The target is dethiobiotin synthetase from Cyanobacteriota, an enzyme of biotin synthesis, and the sequence used here may cover only one domain of it. The binding site is a largely helical surface bordered by loops. The binder is an 87-residue minibinder.

Target sequence: MDYPTAYRFLTQQGQADPQDGEALLVRLSRGQPPIPGQITTVLLALKVVYEGLRGAPTLERDLANALYTLARDSRHWFEQGHRQGVDWPPLLGDDLRRISEAVGYIFADRWENIKAPL

Starting binder sequence: SKKLEKEIEELVEEFFSLYGAIVVNLDEEKHADIKEKLEKLQAEFEDLILDIDLSYEEIVKEAKKLVKKMEKLLEEFEEELEEEEEN

Structure prediction before any mutation:
Amino acid sequence: MDYPTAYRFLTQQGQADPQDGEALLVRLSRGQPPIPGQITTVLLALKVVYEGLRGAPTLERDLANALYTLARDSRHWFEQGHRQGVDWPPLLGDDLRRISEAVGYIFADRWENIKAPL
Amino acid sequence: SKKLEKEIEELVEEFFSLYGAIVVNLDEEKHADIKEKLEKLQAEFEDLILDIDLSYEEIVKEAKKLVKKMEKLLEEFEEELEEEEEN
């Protein structure tokens, strides 16, 4: 995955178009688990974007909006589903924390390797 | 390199194809040992993909090992399912 591909993928995921029922945020909003590999693909795209933006003093508003939306809304839907009794996959909470941490690393221009809490 | 990037994407797809093949028949109570192994492998794969200190060559090498471990886990699970059907 190259930077332009990762950029388009993340901006599309951040749009969360209700017509795209397979988008991560749309699935979470409906109490549905991610598609297998969906979280890992998001994480890979975040890493590629970090690498492409290293040392840059700014980032584009469309990307910033997508990153913010992914971090905030994924947590929001996860917590809402939990309150409503949705049976989330055991690792989903940690995966969403990894997304949020990666977004923070992109904004800070400083990546630290994200480890599963085992 | 562009070749290594494509190979990483293919390894992600392969890993999660094997993941899906296990999950489709997984009963979390009956197959708790398989579930635990699966979750550990998923976490290791995600940690690998996110590691900024590894070269793409090193990521490919280690990802291939994890895919092989997934293949063995699927074989183990398939044997367990066959034993359950015989009873």

One helical stretch of the target presents Thr40, Leu43, Leu44 and Lys47, and another presents Leu91 beside the charged Asp94, Asp95 and Arg98. Its loops contribute Met1, Pro36, Gly37, Trp111 and Asn113. The binder meets this surface mainly through helices 1 and 2 and the loop after helix 2.

All structures and binding effects described here are computed, and none is measured in the laboratory. Each trial makes replacements in the binder and is compared with the baseline, the best design up to that point.

## Trial 1: positions 46 and 53

E46S/D53S underperforms the starting design in silico. In helix 2, binder Glu46 hydrogen-bonds to target Thr40 and forms a salt bridge with Arg98, although it lies near the like-charged Asp95. Serine only rests against the target's Arg98. In the binder loop, Ser53 gives up the aspartate's hydrogen bond to target Asn113. Both side chains may be too short to keep their polar partners, and the baseline stands.

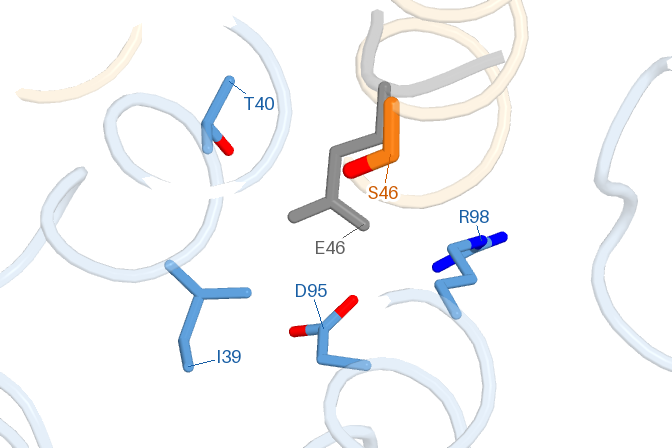
E46S is shown with target Thr40, Asp95 and Arg98, with the old side chain in gray, the new one in orange and target residues in blue. Throughout, dashed lines are the polar contacts of just the one model drawn; the description keeps to bonds found in a majority of the models.

## Trial 2: positions 5 and 46

E5V/E46W brings a large predicted loss and is dropped. The model cannot place this binder with confidence, so its contacts are unknown. Binder Glu5 in helix 1 only grazes target Met1 and Asp2, which makes a bulky tryptophan at the closely engaged position 46 the likelier cause.

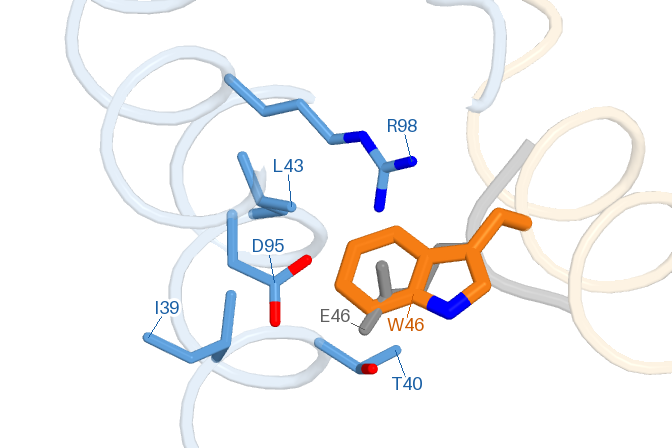
E46W is shown with target Thr40, Leu43, Asp95 and Arg98.

## Trial 3: positions 43 and 46

A43F/E46Q outperforms the starting design in silico and becomes the baseline. In helix 2, binder Ala43 hardly reaches target Arg98, whereas phenylalanine lies against Leu91, Asp94 and Arg98. Binder Gln46 trades the salt bridge for hydrogen bonds to target Asp95 and Arg98 while keeping the one to Thr40. A neutral amide both donates and accepts hydrogen bonds, which plausibly suits a spot between opposite charges. The share of each replacement in the gain is unresolved.

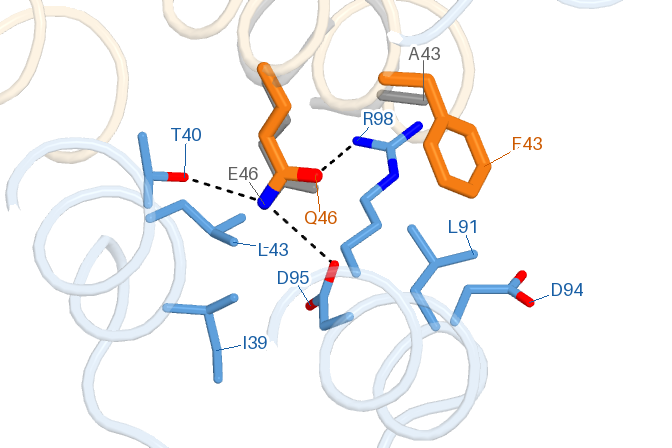
A43F/E46Q is shown with target Thr40, Leu91, Asp94, Asp95 and Arg98.

## Trial 4: positions 9 and 49

E9Y/I49V leaves predicted binding about the same and is not kept. In helix 1, binder Tyr9 still touches target Met1 but lacks the glutamate's hydrogen bond to its backbone, and binder Glu5 now bonds to Met1 through the main chain. In helix 2, Val49 loses the isoleucine's contact with target Leu44 but retains the backbone bond to Lys47. Small gains and losses may cancel.

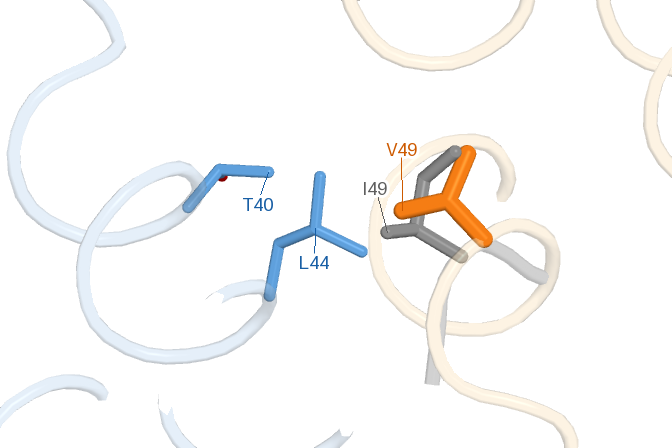
I49V is shown with target Thr40 and Leu44.

## Trial 5: positions 5 and 53

With E5Q/D53I, the binder is much less likely to bind, by the model, and the baseline holds. Binder Gln5 gains a hydrogen bond to the backbone of target Met1. Ile53 touches target Ala116 but cannot reproduce the aspartate's bond to Asn113. As in trial 1, losing that bond accompanies a worse result, which suggests that a nonpolar contact is a poor substitute.

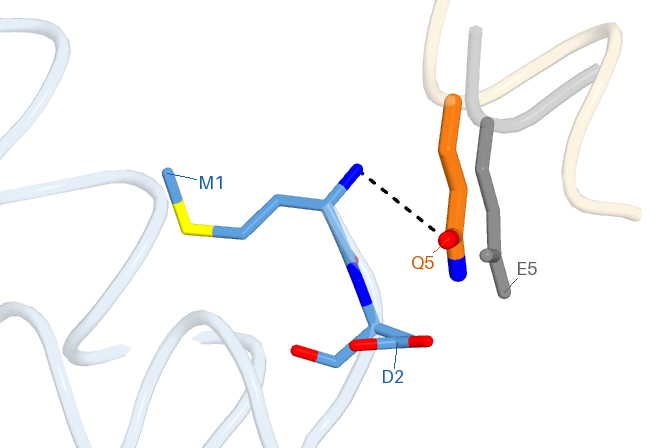
E5Q is shown with target Met1 and Asp2.

## Trial 6: positions 9 and 59

A large predicted loss follows E9F/I59H, so neither replacement is retained. Binder Phe9 touches target Met1 without hydrogen-bonding to it. In helix 3, His59 forms a hydrogen bond to target Lys47, which the isoleucine only brushes, while binder Asp51 loses its backbone bond to that lysine. Since tyrosine at position 9 is tolerated in trial 4, the histidine may be disturbing the nearby binder loop.

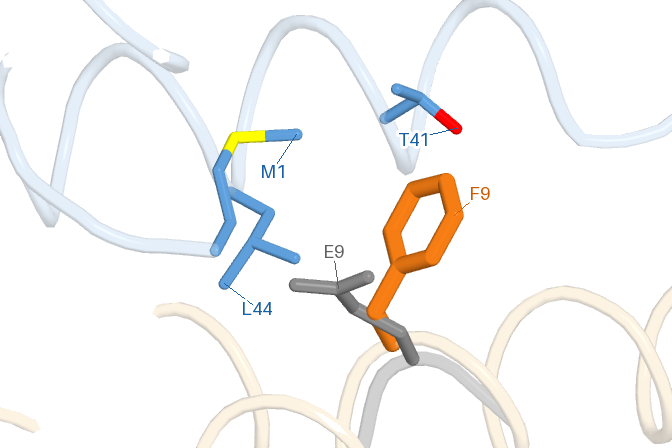
E9F is shown with target Met1, Thr41 and Leu44.

## Trial 7: positions 39 and 51

E39K/D51A underperforms badly in silico and is discarded. In helix 2, binder Lys39 lies against target Leu91 just as the glutamate does. In the loop, Ala51 keeps the backbone bond to target Lys47 but loses the aspartate's hydrogen bond to Asn113. Binder Ile52 and Asp53 lose their bonds to Asn113 as well, suggesting that Asp51 helps hold the whole loop in position.

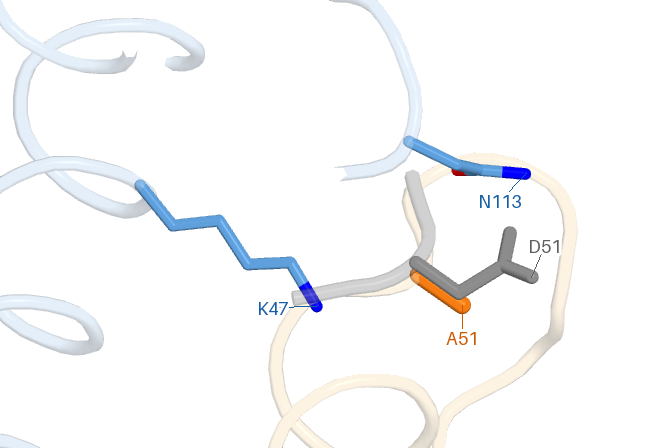
D51A is shown with target Lys47 and Asn113.

## Trial 8: positions 43 and 53

F43N/D53L gives a predicted loss, and the baseline is unchanged. Binder Asn43 touches target Leu91 and Pro117 and hydrogen-bonds to Arg98, but the ring's contact with Asp94 disappears, as does the bond from binder Gln46 to Arg98. Leu53 touches target Asn113 without bonding to it. Either the missing ring or the missing loop bond could account for the result.

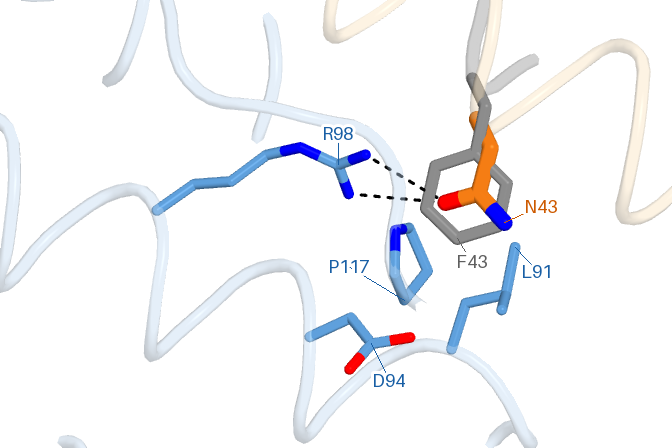
F43N is shown with target Leu91, Asp94, Arg98 and Pro117.

## Trial 9: positions 12 and 56

The model finds V12A/Y56L far less likely to bind, and it is set aside. Binder Val12 in helix 1 lightly touches target Thr40 and Thr41, and Tyr56 in helix 3 hydrogen-bonds to target Glu51. Neither new side chain keeps a consistent contact with the target. Binder Ile49 also loses target Leu44, and binder Asp51 its bond to Lys47, so the smaller side chains may let neighboring residues shift.

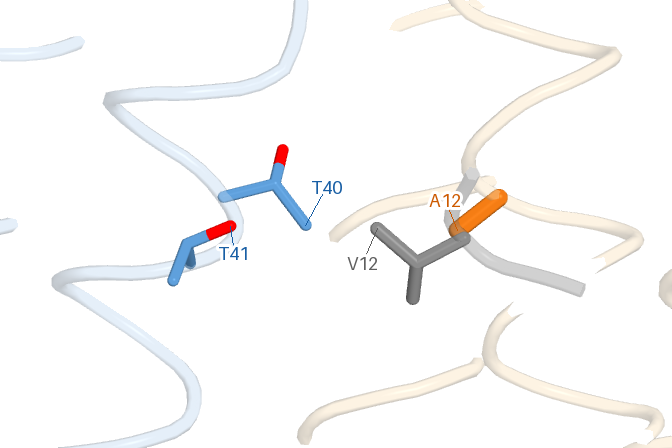
V12A is shown with target Thr40 and Thr41.

## Trial 10: positions 43 and 49

F43W/I49E produces a large predicted loss and is not carried forward. No reliable complex emerges, so any explanation is tentative. Tryptophan may be too large for the space that binder Phe43 fills beside target Leu91 and Arg98. Glutamate at position 49 would also put a charge where isoleucine meets the target's nonpolar Leu44.

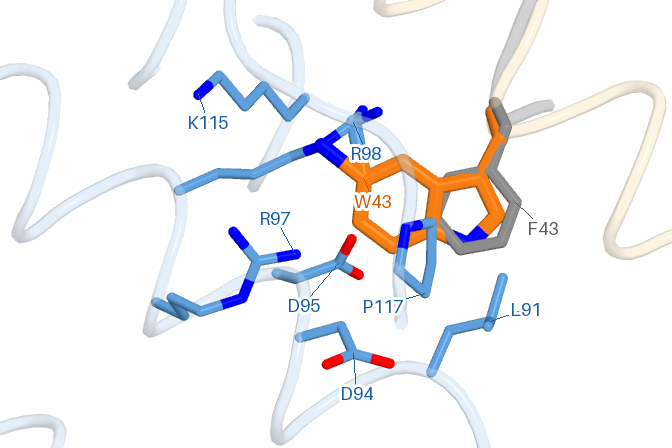
F43W is shown with target Leu91, Asp94, Arg98 and Pro117.

## Trial 11: positions 27 and 42

D27M/Q42H yields a predicted gain and becomes the baseline. In helix 2, binder Gln42 only skims target Leu91 and Asp95, while histidine rests on Leu91 and hydrogen-bonds to Asp95. A polar ring seems well matched to a leucine beside a carboxylate. Binder position 27, in a loop, has no lasting target contact before or after, so the contacts point to His42, though an indirect effect of Met27 remains possible.

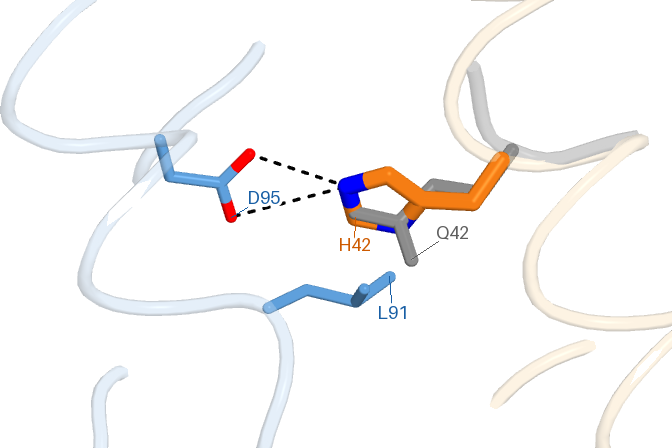
Q42H is shown with target Leu91 and Asp95.

## Trial 12: positions 43 and 46

F43T/Q46A falls far below the baseline in silico and is dropped. Binder Thr43 scarcely reaches target Leu91, Arg98 and Ala116, which the phenylalanine covers. Ala46 touches target Arg98 but cannot make the glutamine's hydrogen bonds to Thr40, Asp95 and Arg98. The result supports the importance of this pair without separating its members.

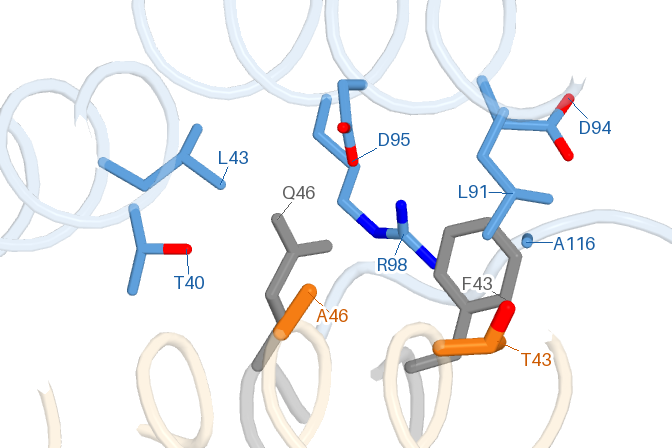
F43T/Q46A is shown with target Thr40, Leu91, Asp95 and Arg98.

## Trial 13: positions 9 and 52

For E9Q/I52S the predicted loss is large, and the baseline stays. Binder Gln9 loses the hydrogen bond to target Met1, and binder Lys2 loses its salt bridge to target Asp2. In the loop, Ser52 adds a hydrogen bond to target Asn113 and still touches Trp111, but gives up the isoleucine's contact with Lys47. The added bond may not repay the lost nonpolar surface and the looser hold on the target's N-terminus.

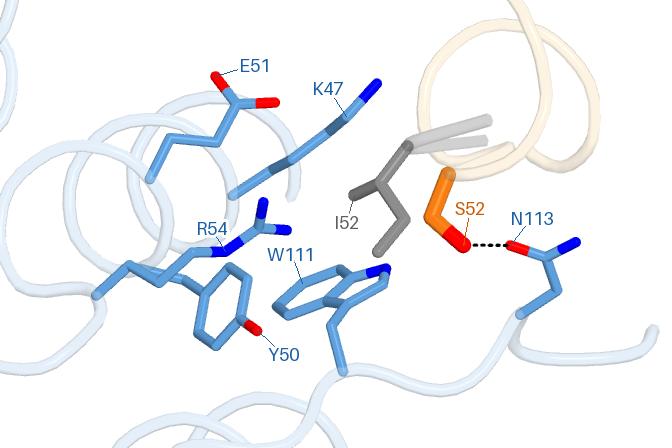
I52S is shown with target Lys47, Trp111 and Asn113.

## Trial 14: positions 39 and 46

E39R/Q46R performs on a par with the baseline in silico and is not adopted. Binder Arg39 preserves the contact with target Leu91. Arg46 exchanges the glutamine's hydrogen bonds for salt bridges to target Asp94 and Asp95, but sits near the like-charged Arg98. Repulsion plausibly offsets attraction, mirroring the position of the original glutamate.

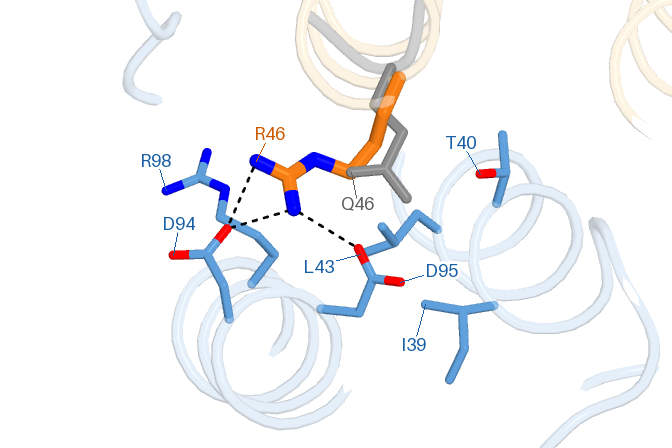
Q46R is shown with target Thr40, Asp94, Asp95 and Arg98.

## Trial 15: positions 16 and 51

By the model, F16Q/D51S is much less likely to bind, and it is discarded. In helix 1, binder Phe16 covers target Pro36, Gly37 and Thr40. Glutamine loses Pro36 and hydrogen-bonds to Thr40, while binder Gln46 loses its own bond to that threonine. Ser51, like alanine earlier, fails to engage target Asn113. Both replacements could contribute to the loss.

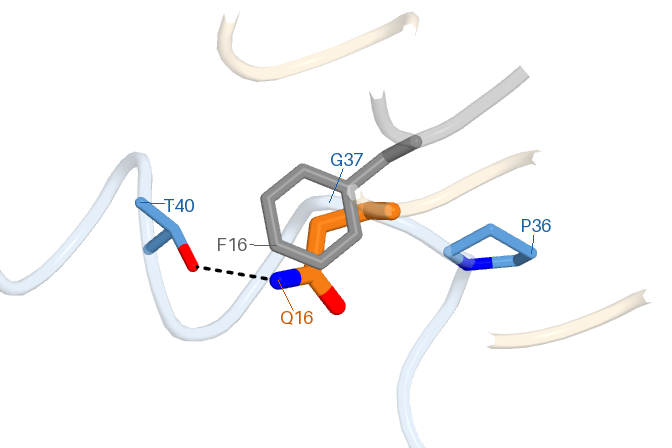
F16Q is shown with target Pro36, Gly37 and Thr40.

## Trial 16: positions 9 and 16

E9N/F16V underperforms by a wide margin in silico, leaving the baseline in place. Binder Asn9 keeps the glutamate's contacts with target Met1, but Val16 reaches only Gly37. Binder Gln46 again loses its bond to target Thr40, and binder Lys2 its salt bridge to Asp2. Together with trial 15, this suggests that a broad ring at position 16 both covers the target loop and steadies neighboring contacts.

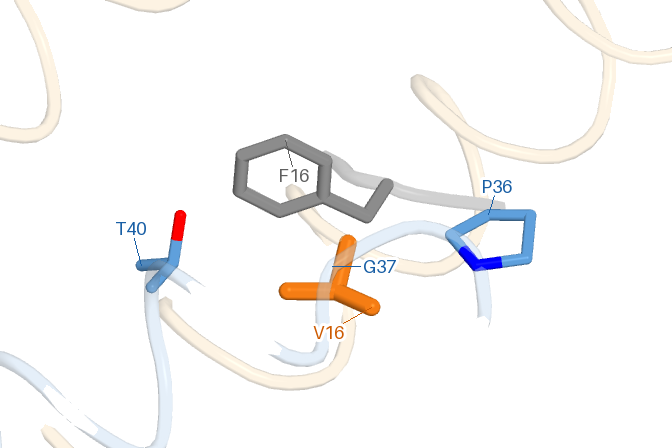
F16V is shown with target Pro36, Gly37 and Thr40.

## Trial 17: positions 12 and 48

V12I/L48V is more likely to bind, by the model, and becomes the baseline. Binder Val12 touches target Thr40, and the longer isoleucine extends that contact to Leu44. Position 48 in binder helix 2 makes no persistent target contact as either leucine or valine. Fuller nonpolar packing at position 12 is the likelier explanation, consistent with the loss seen when alanine is there.

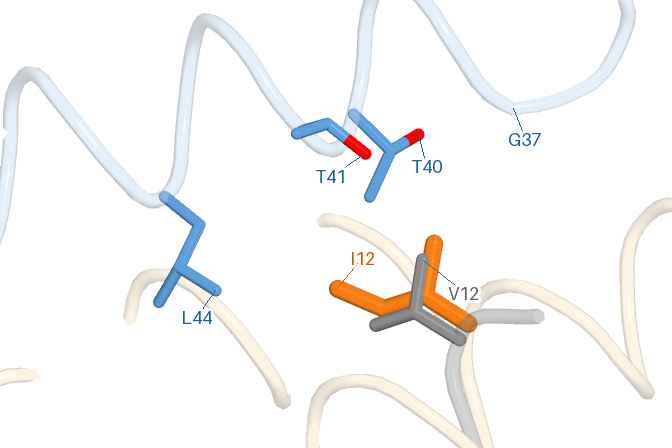
V12I is shown with target Gly37, Thr40, Thr41 and Leu44.

## Trial 18: positions 39 and 49

E39R/I49V makes little predicted difference and is not kept. Binder Arg39 stays against target Leu91 and adds hydrogen bonds to the backbone of Pro117 and Leu118. Val49 keeps target Leu44 and the backbone bond to Lys47 but loses Thr40. Each replacement also appears in an earlier neutral trial, which suggests that both are tolerated.

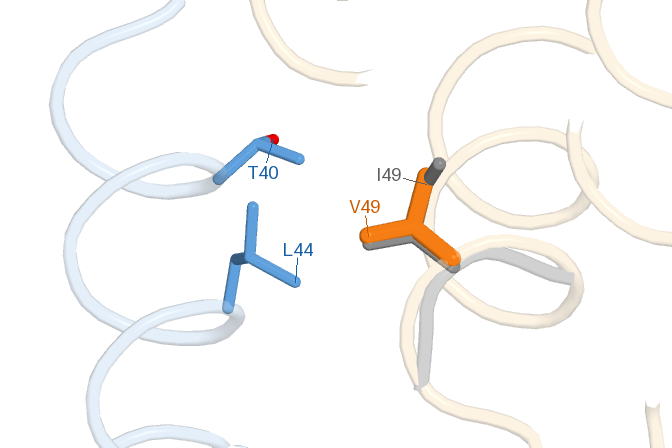
I49V is shown with target Thr40 and Leu44.

## The final design

The best design comes from trial 17 and carries V12I/D27M/Q42H/A43F/E46Q/L48V. It far outperforms the starting design in silico, and its interface is predicted with confidence.

Final binder sequence: SKKLEKEIEELIEEFFSLYGAIVVNLMEEKHADIKEKLEKLHFEFQDVILDIDLSYEEIVKEAKKLVKKMEKLLEEFEEELEEEEEN

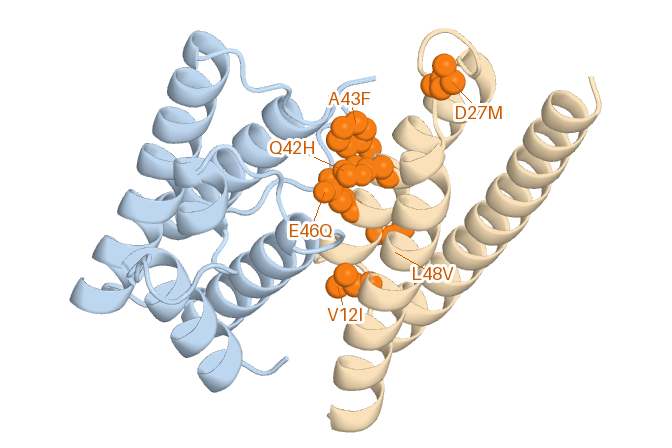
The final complex is shown with the target in pale blue, the binder in pale orange and the side chains that differ from the start as orange spheres.

## What the target wants from a binder

Because every trial pairs replacements, the preferences at single positions are inferences. Around target Leu91, Asp95 and Arg98, the predictions favor a polar ring such as histidine at binder position 42, phenylalanine at 43 and glutamine at 46, with the binder's Asp47 keeping its salt bridge to Arg98. Arginine is tolerated at 39 and 46, but designs with small residues or tryptophan at 43 or 46 fare worse.

From target Pro36 to Leu44, the predictions favor nonpolar coverage: isoleucine at binder position 12, phenylalanine at 16, and isoleucine or valine at 49. Shrinking 12 or 16, or placing a charge at 49, accompanies large predicted losses.

Near target Lys47, Trp111 and Asn113, the favored designs keep the binder's nonpolar Leu50 and Ile52, along with Asp51 and Asp53 as hydrogen-bond partners for Asn113. Every trial that alters positions 51 to 53 underperforms in silico. Binder Glu9 remains at target Met1, although the evidence there is mixed. Across the site, the predictions favor adding contacts that leave existing ones intact, and avoiding a new hydrogen bond that comes at the cost of established packing.